Designing a minibinder against RecX

The target is regulatory protein RecX from Photobacterium.

Target sequence: MTENTSSNSKGRAKPKKSVKEAAVGYLSRRDHAEKELRQKLIARGYSAEEVDQAIDFCQDYNWLNDVRYASITVRNGIAKGWGELRIQQEMAMKGVESSVIDQVLEAADIDWNQHACEVAQRKFGQTPIDTPKEKAKRYRFMQSRGFNFDQIAYAFGQDEEY

Starting binder: DRRRRRVARAVERATAIFADALEDDDDDDEDLPEIDDEEQMRRAAMAFLFAMMEDDDDDDDDVSSEEVSEAFRMFIRLYAREYKRYRRAARRRR

Predicted structure:
């Protein structure tokens, strides 16, 4: 058994696996966006025609599906404590079309204000905000998690009670 | 019998596809998320069905649906175990 496909350069030798086996392998690890999988297969050295065949094959069996990928990404992002902007950015970076992103987020019907409250509670607990410096620190944390200003204001409006 | 052998070959092939994918990680494997049962079943079914299709047998009735279902359930458990093992190993190596 040889490791030739793990060569020292990004330009890979022609792979021995069929393009369909390579695609199924990637998808068995996790769902992928279509453009993401396409780019990986091109990087592995498959021709454009081979990649098209594998993409069509996986889509026909519903093993590759951008709506499902996006739905899973939203769910996992929420579990990680990510805000709405961060989750949208993740999907866009993987090549999910904006119309699909919008559709999936609308269908999920997430209460982003409540989610922001939950994330803030987990990070800061019941500790009161008693200085402007502490408030600014908390705002920056929530922004880094991908929440927008209105969501952050909502979360700390409940926390400003002493 | 022949039906059991084909199913056993499919399980072995699906396992190999999954194992090879885990070892060829140009990827973000150290942060692989936990998966739920539906997602696990879908991924396992994909690998298993692909392995069955690659076993180029021209006999349409060589396995019963019960035998396939039983083997698939066994493969799901194998998949879940290997996925968790890989997540732990990837974190420690990296």
């Amino acid at each position: 058994m040889t490791e030739n496909t793990s060569s020292n350069s990004k330009g890979r030798a022609k792979p021995k696996k069929s393009v369909k086996e390579a695609a199924v392998g990637y998808l068995s690890r996790r769902d992928h966006a279509e453009k993401e999988l396409r780019q990986k297969l091109i990087a592995r050295g498959y021709s454009a025609e081979e990649v098209d065949q594998a993409i069509d094959f996986c889509q026909d069996y519903n093993w590759l599906n951008d709506v499902r990928y996006a739905s899973i990404t939203v769910r996992n992002g929420i579990a990680k404590g990510w805000g709405e902007l961060r989750i949208q950015q993740e999907m866009a970076m993987k090549g999910v079309e904006s119309s699909v992103i919008d559709q999936v987020l609308e269908a999920a019907d997430i209460d982003w204000n409540q989610h922001a409250c939950e994330v803030a509670q987990r990070k800061f607990g019941q500790t009161p905000i008693d200085t402007p410096k502490e408030k600014a620190k908390r705002y920056r944390f929530m922004q880094s998690r991908g929440f927008n200003f209105d969501q952050i204001a909502y979360a700390f409006g409940q926390d400003e009670e002493y | 019998d022949r039906r059991r052998r084909r199913v056993a070959r499919a399980v072995e092939r699906a396992t190999a596809i999954f194992a090879d994918a885990l070892e060829d990680d140009d990827d973000d494997d150290e942060d692989l998320p936990e998966i739920d049962d539906e997602e696990q079943m879908r991924r396992a079914a994909m690998a298993f069905l692909f392995a069955m299709m690659e076993d180029d047998d021209d006999d349409d009735d060589d396995v019963s649906s019960e035998e396939v279902s039983e083997a698939f359930r066994m493969f799901i458990r194998l998949y879940a175990r290997e996925y968790k093992r890989y997540r732990r190993a990837a974190r420690r190596r990296r």

Every structure and outcome here is computed, so the effects are plausible predictions that no experiment has checked.

1. We begin by changing the binder's alanine 21 to serine, aspartate 24 to glutamate and arginine 91 to leucine. Ala21 rests against target Gly25, Asp24 forms a salt bridge with target Arg44, and Arg91 has no lasting contact. The variant is predicted to strengthen binding and becomes the incumbent, our best design so far. Ser21 and Glu24 keep the same partners and Leu91 gains none, so the contacts leave the improvement unexplained.

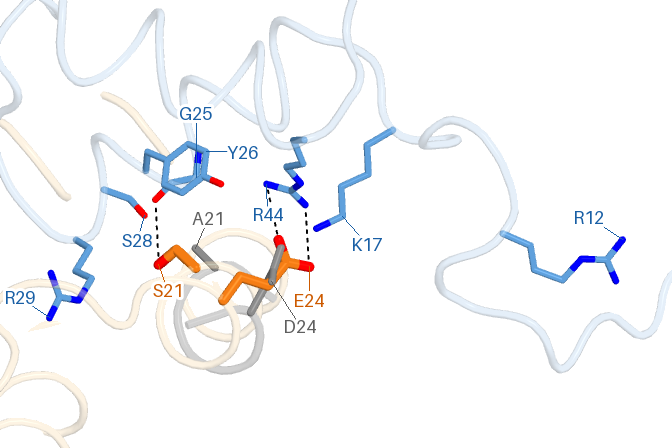
Alanine 21 to serine and aspartate 24 to glutamate near target Gly25 and Arg44, with old side chains gray, new ones orange and target residues blue. Here and below, any dashes link polar atoms that lie close in one sampled model; the text counts only contacts that most of the models share.

2. Next we change phenylalanine 18 to methionine, aspartate 20 to valine and methionine 53 to leucine. On the target, Phe18 meets Ser28, Asp20 pairs with Lys17 near the like-charged Glu21, and Met53 lies across Phe57 and Tyr61. This scores far below the incumbent. Met18 only grazes Ser28, Val20 touches Lys17 without a salt bridge, and Leu53 misses Phe57. Any of these losses could contribute.

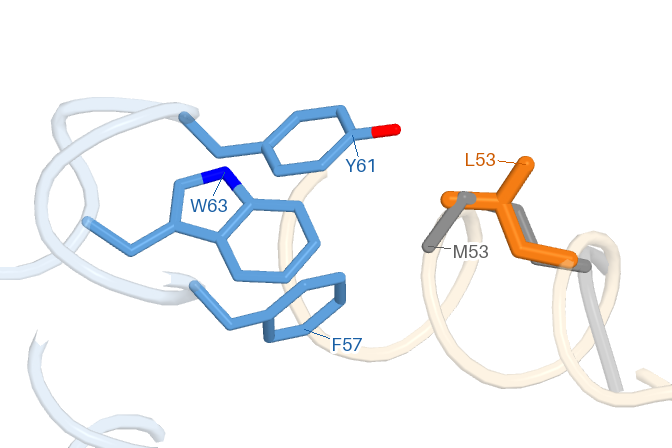
Methionine 53 to leucine, with target Phe57, Tyr61 and Trp63.

3. Now take methionine 46 to phenylalanine. This methionine, in the binder's second helix, nestles among target Val24, Leu27, Ser28 and Trp63. The edit is predicted to weaken binding. Phe46 loses Val24, and the binder's loop loses salt bridges from Asp28 and Asp29. A rigid ring probably fits this largely hydrophobic patch less well than a flexible chain.

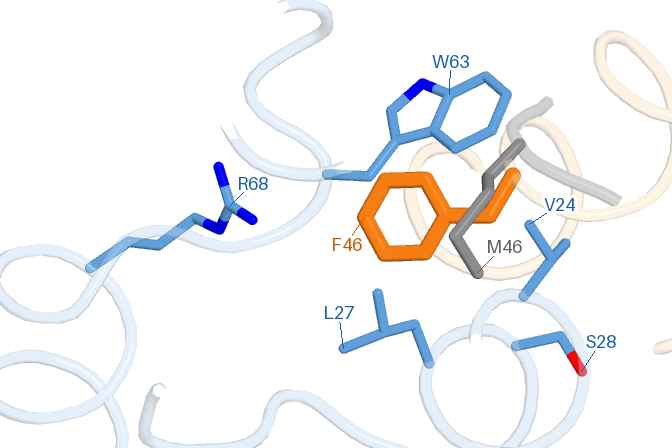
Methionine 46 to phenylalanine, with target Val24, Leu27, Ser28 and Trp63.

4. Here methionine 46 to phenylalanine comes with aspartate 28 to tryptophan, proline 33 to threonine and arginine 43 to tyrosine. Met46 occupies the same patch, Asp28 pairs with target Arg30 and Lys94, and Pro33 touches target Asn76. Arg43 lies along target Arg29 and Arg30, hydrogen bonding to the former's backbone. The variant scores below the incumbent. The pose shifts, and although Tyr43 spreads over target Ser28 through Asp31, Phe46 keeps only Leu27 and Trp63, while Trp28 and Thr33 lose the old contacts. Phe46 is a suspect, having scored lower alone.

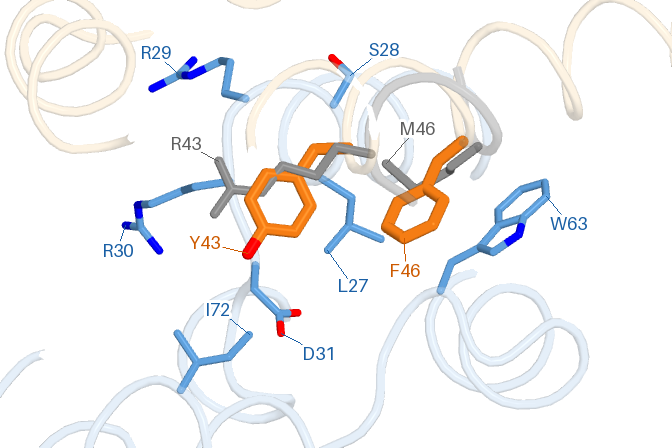
Arginine 43 to tyrosine and methionine 46 to phenylalanine, with target Leu27 through Asp31 and Trp63.

5. We try proline 33 to tyrosine, methionine 46 to aspartate and glutamate 54 to aspartate. Pro33 touches target Asn76, Met46 sits by target Leu27 and Trp63, and Glu54 is near the like-charged target Glu21. The combination is predicted to weaken binding sharply, and the model cannot place the binder reliably. Burying a charge at position 46 is the likeliest cost, though that edit is not tested alone.

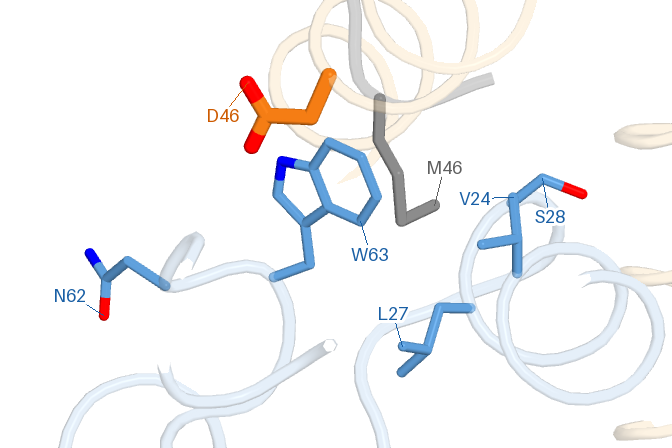
Methionine 46 to aspartate, overlaid on the earlier pose, with target Val24, Leu27 and Trp63.

6. Consider tyrosine 79 to methionine. From the binder's third helix, the tyrosine hydrogen bonds to the backbone of target Ser28. The result falls far below the incumbent. Met79 hardly reaches Ser28, and several loop contacts disappear, although binder Arg43 gains a salt bridge to target Asp31. Methionine lacks both the hydroxyl and the ring, which may help hold this region in place.

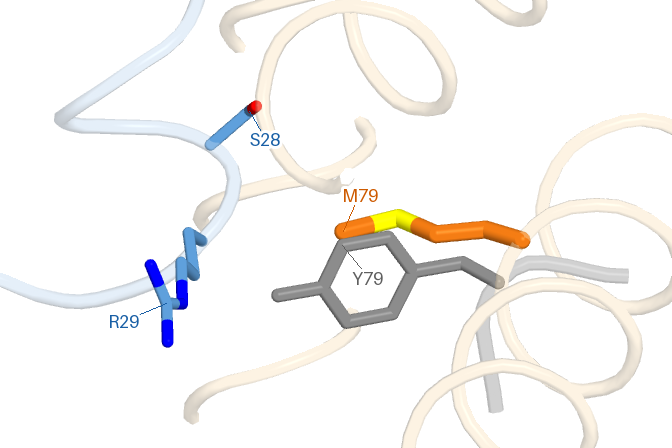
Tyrosine 79 to methionine, with target Ser28 and Arg29.

7. We turn to the binder's acidic loop with aspartate 25 to asparagine. The aspartate only brushes target Arg29. Predicted binding is essentially unchanged, and the incumbent stays. Asn25 makes no persistent contact, suggesting that the charge here contributes little.

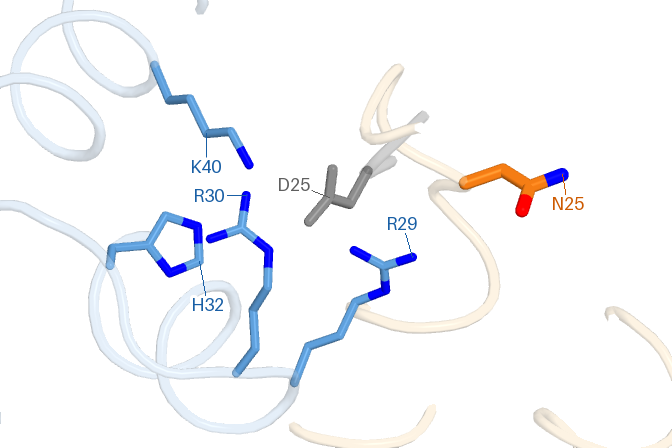
Aspartate 25 to asparagine, with target Arg29, Arg30, His32 and Lys40.

8. This variant changes aspartate 28 to glutamate, glutamate 39 to aspartate and arginine 42 to histidine. On the target, Asp28 pairs with Arg30 and Lys94, Glu39 touches Ile72 and pairs with Arg75, and Arg42 leans against the like-charged Arg68. Together the edits are predicted to weaken binding. Glu28 loses both salt bridges, Asp39 keeps Arg75 but loses Ile72, and His42 hydrogen bonds to Arg68. Relieving that apparent repulsion does not seem enough to offset the other changes.

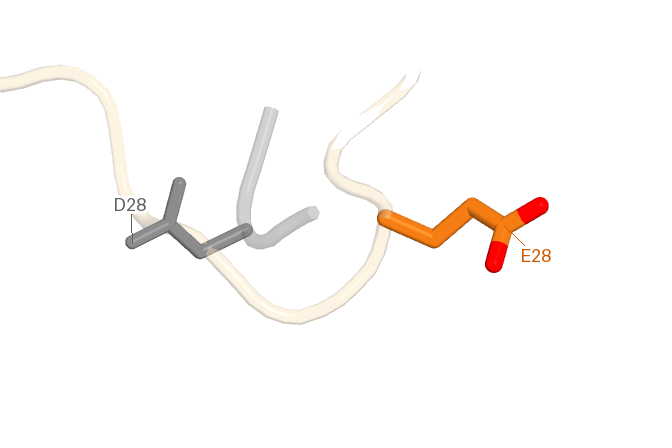
Aspartate 28 to glutamate, with the old binder overlaid on the new pose and no target residue near enough to draw.

9. Glutamate 39 to aspartate returns, now with aspartate 25 to serine and aspartate 28 to proline. Glu39 meets target Ile72 and Arg75, Asp25 grazes target Arg29, and Asp28 bridges to target Arg30 and Lys94. The variant scores about level with the incumbent, which we keep. Ser25 hydrogen bonds to Arg29, Pro28 has no stable partner, and Asp39 again keeps Arg75 without Ile72. The Asp28 bridges and the Ile72 contact therefore look dispensable, so their loss alone may not explain the previous variant.

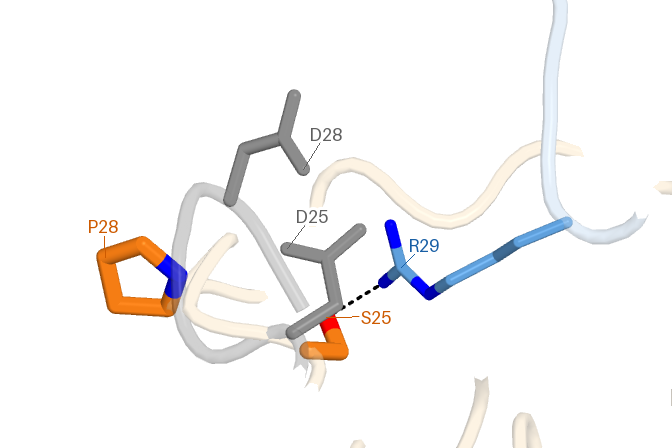
Aspartate 28 to proline and aspartate 25 to serine, with the old binder overlaid on the new pose beside target Arg29.

10. Next come aspartate 20 to glycine, glutamate 39 to methionine, phenylalanine 50 to asparagine and glutamate 54 to asparagine. Asp20 and Glu39 pair with target Lys17 and Arg75 respectively, and Glu54 is near target Glu21. Phe50 sits among target Lys20, Glu21, Val24, Phe57 and Trp63. This scores far below the incumbent, with no dependable pose. Losing the large ring is a plausible cause, but so are the missing salt bridges or a helix loosened by glycine.

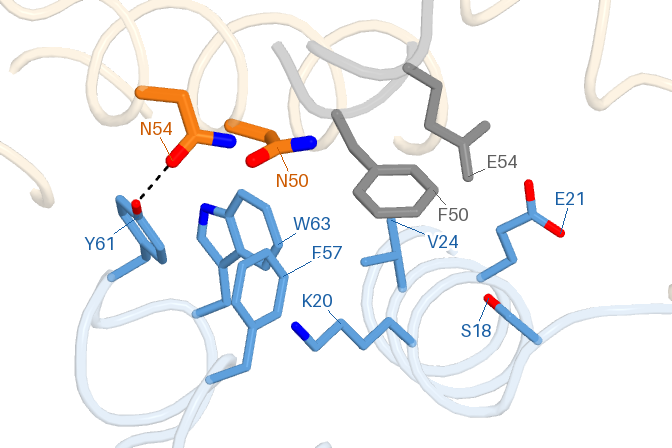
Phenylalanine 50 to asparagine and glutamate 54 to asparagine, with target Glu21, Val24, Phe57 and Trp63.

11. We change glutamate 24 to glutamine, aspartate 36 to serine and phenylalanine 50 to tyrosine. The two acids pair with target Arg44 and Arg75 respectively, and Phe50 fills the pocket by target Val24, Phe57 and Trp63. Predicted binding holds about steady, so the incumbent remains. Both salt bridges fade to glancing contacts, while Tyr50 preserves the ring's packing and adds hydrogen bonds to target Ser18 and the Glu21 backbone. The pocket appears to accept either ring, though gains and losses may be cancelling.

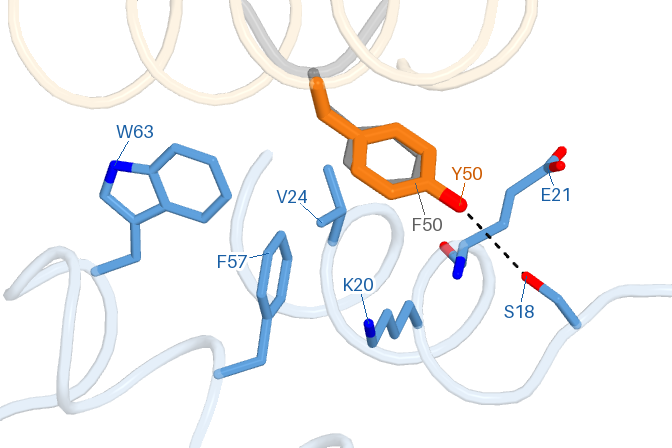
Phenylalanine 50 to tyrosine, with target Ser18, Glu21, Val24, Phe57 and Trp63.

12. Now we make phenylalanine 50 to arginine on its own, replacing the ring that touches target Lys20, Glu21, Val24, Phe57 and Trp63. The edit is predicted to weaken binding greatly, and no trustworthy pose emerges. Despite the nearby Glu21, the pocket probably needs an aromatic surface and resists a buried charge.

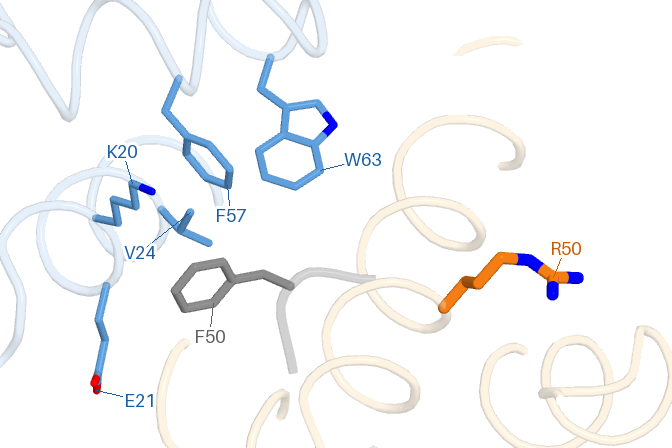
Phenylalanine 50 to arginine, overlaid on the earlier pose, with target Glu21, Val24, Phe57 and Trp63.

13. Take arginine 43 to lysine. The arginine runs along target Arg29 and Arg30 and hydrogen bonds to the Arg29 backbone. Lysine scores below the incumbent. It keeps both neighbors and gains a salt bridge to target Asp31, but the backbone bond goes, as does binder Pro33's contact with target Asn76. Preserving the positive charge appears insufficient.

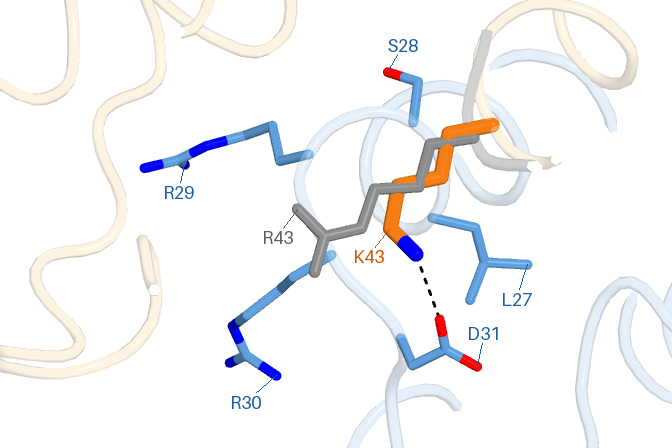
Arginine 43 to lysine, with target Arg29, Arg30 and Asp31.

14. Back in the loop, we change aspartate 27 to leucine, where the aspartate forms a salt bridge with target Lys40. This is predicted to strengthen binding, and the variant becomes the incumbent. Leu27 settles against target Arg29, which binder Ser21 now also touches and hydrogen bonds to through its backbone. Binder Asp26 gains a hydrogen bond to target Tyr26. Arginine has a nonpolar stem, and covering it in a rearranged loop may be worth more than the salt bridges lost.

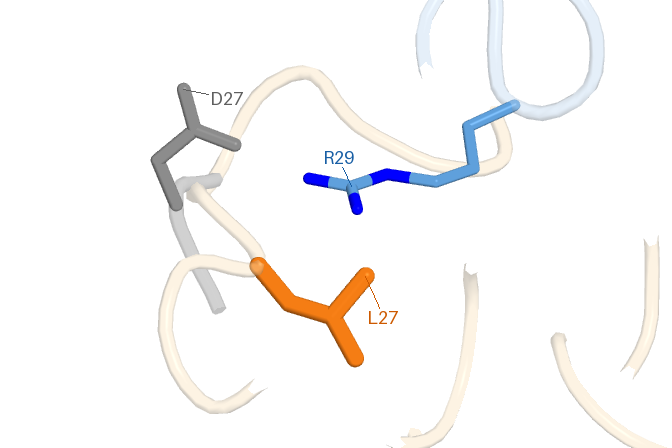
Aspartate 27 to leucine, with the old binder overlaid on the new pose beside target Arg29.

15. We change threonine 15 to leucine, arginine 43 to isoleucine, aspartate 62 to proline and arginine 87 to tyrosine. Only Arg43 has steady contacts, now touching target Arg30 and pairing with target Asp31. The variant scores above the incumbent and replaces it. Ile43 rests on target Ser28, Tyr87 skims target Arg29, and Leu15 and Pro62 stay clear. Elsewhere, binder Asp31 gains a salt bridge to target Lys40. No single edit can take the credit, but position 43 evidently need not be charged.

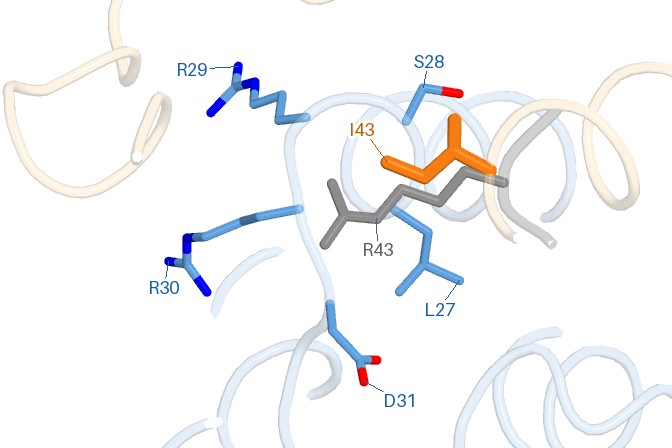
Arginine 43 to isoleucine, with target Leu27 through Asp31.

That last variant is the best overall. It carries the edits from variants 1, 14 and 15, has a confidently modelled interface, and scores far above the starting design.

Final binder: DRRRRRVARAVERALAIFADSLEEDDLDDEDLPEIDDEEQMRIAAMAFLFAMMEDDDDDDDPVSSEEVSEAFRMFIRLYAREYKRYYRAALRRR

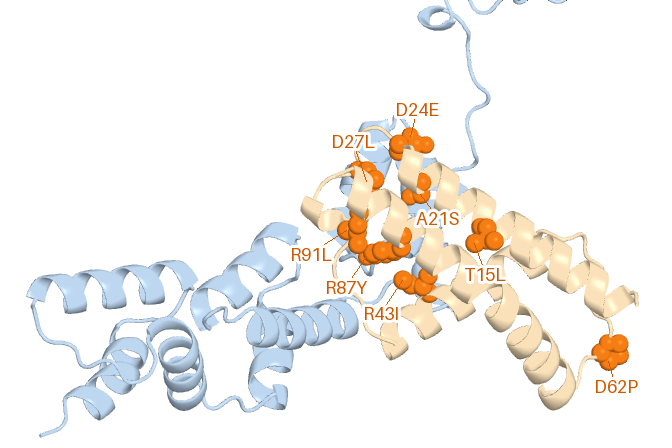
The final complex, with the target pale blue, the binder pale orange and side chains that differ from the start as orange spheres.

So what does RecX want? The predictions favor a hydrophobic face on the binder's second helix, covering target Val24, Leu27, Phe57, Tyr61 and Trp63. That means flexible methionine at binder position 46 and an aromatic ring at 50, alongside Leu49 and Met53, which are never tested singly.

Around target Ser28 and Arg29, they favor leucine at binder position 27 and tyrosine at 79, although Tyr83 supplies the hydrogen bond to the Ser28 backbone in the final model. Ser21 and Ile43 also fit here, with the caveat that both arrived alongside other edits. Binder acids such as Glu24, Asp31 and Asp36 complement the target's basic rim, but several individual salt bridges appear expendable.

The predictions argue against phenylalanine at 46, lysine at 43, methionine at 79 and a charged side chain at 50, and probably against a charge at 46 too.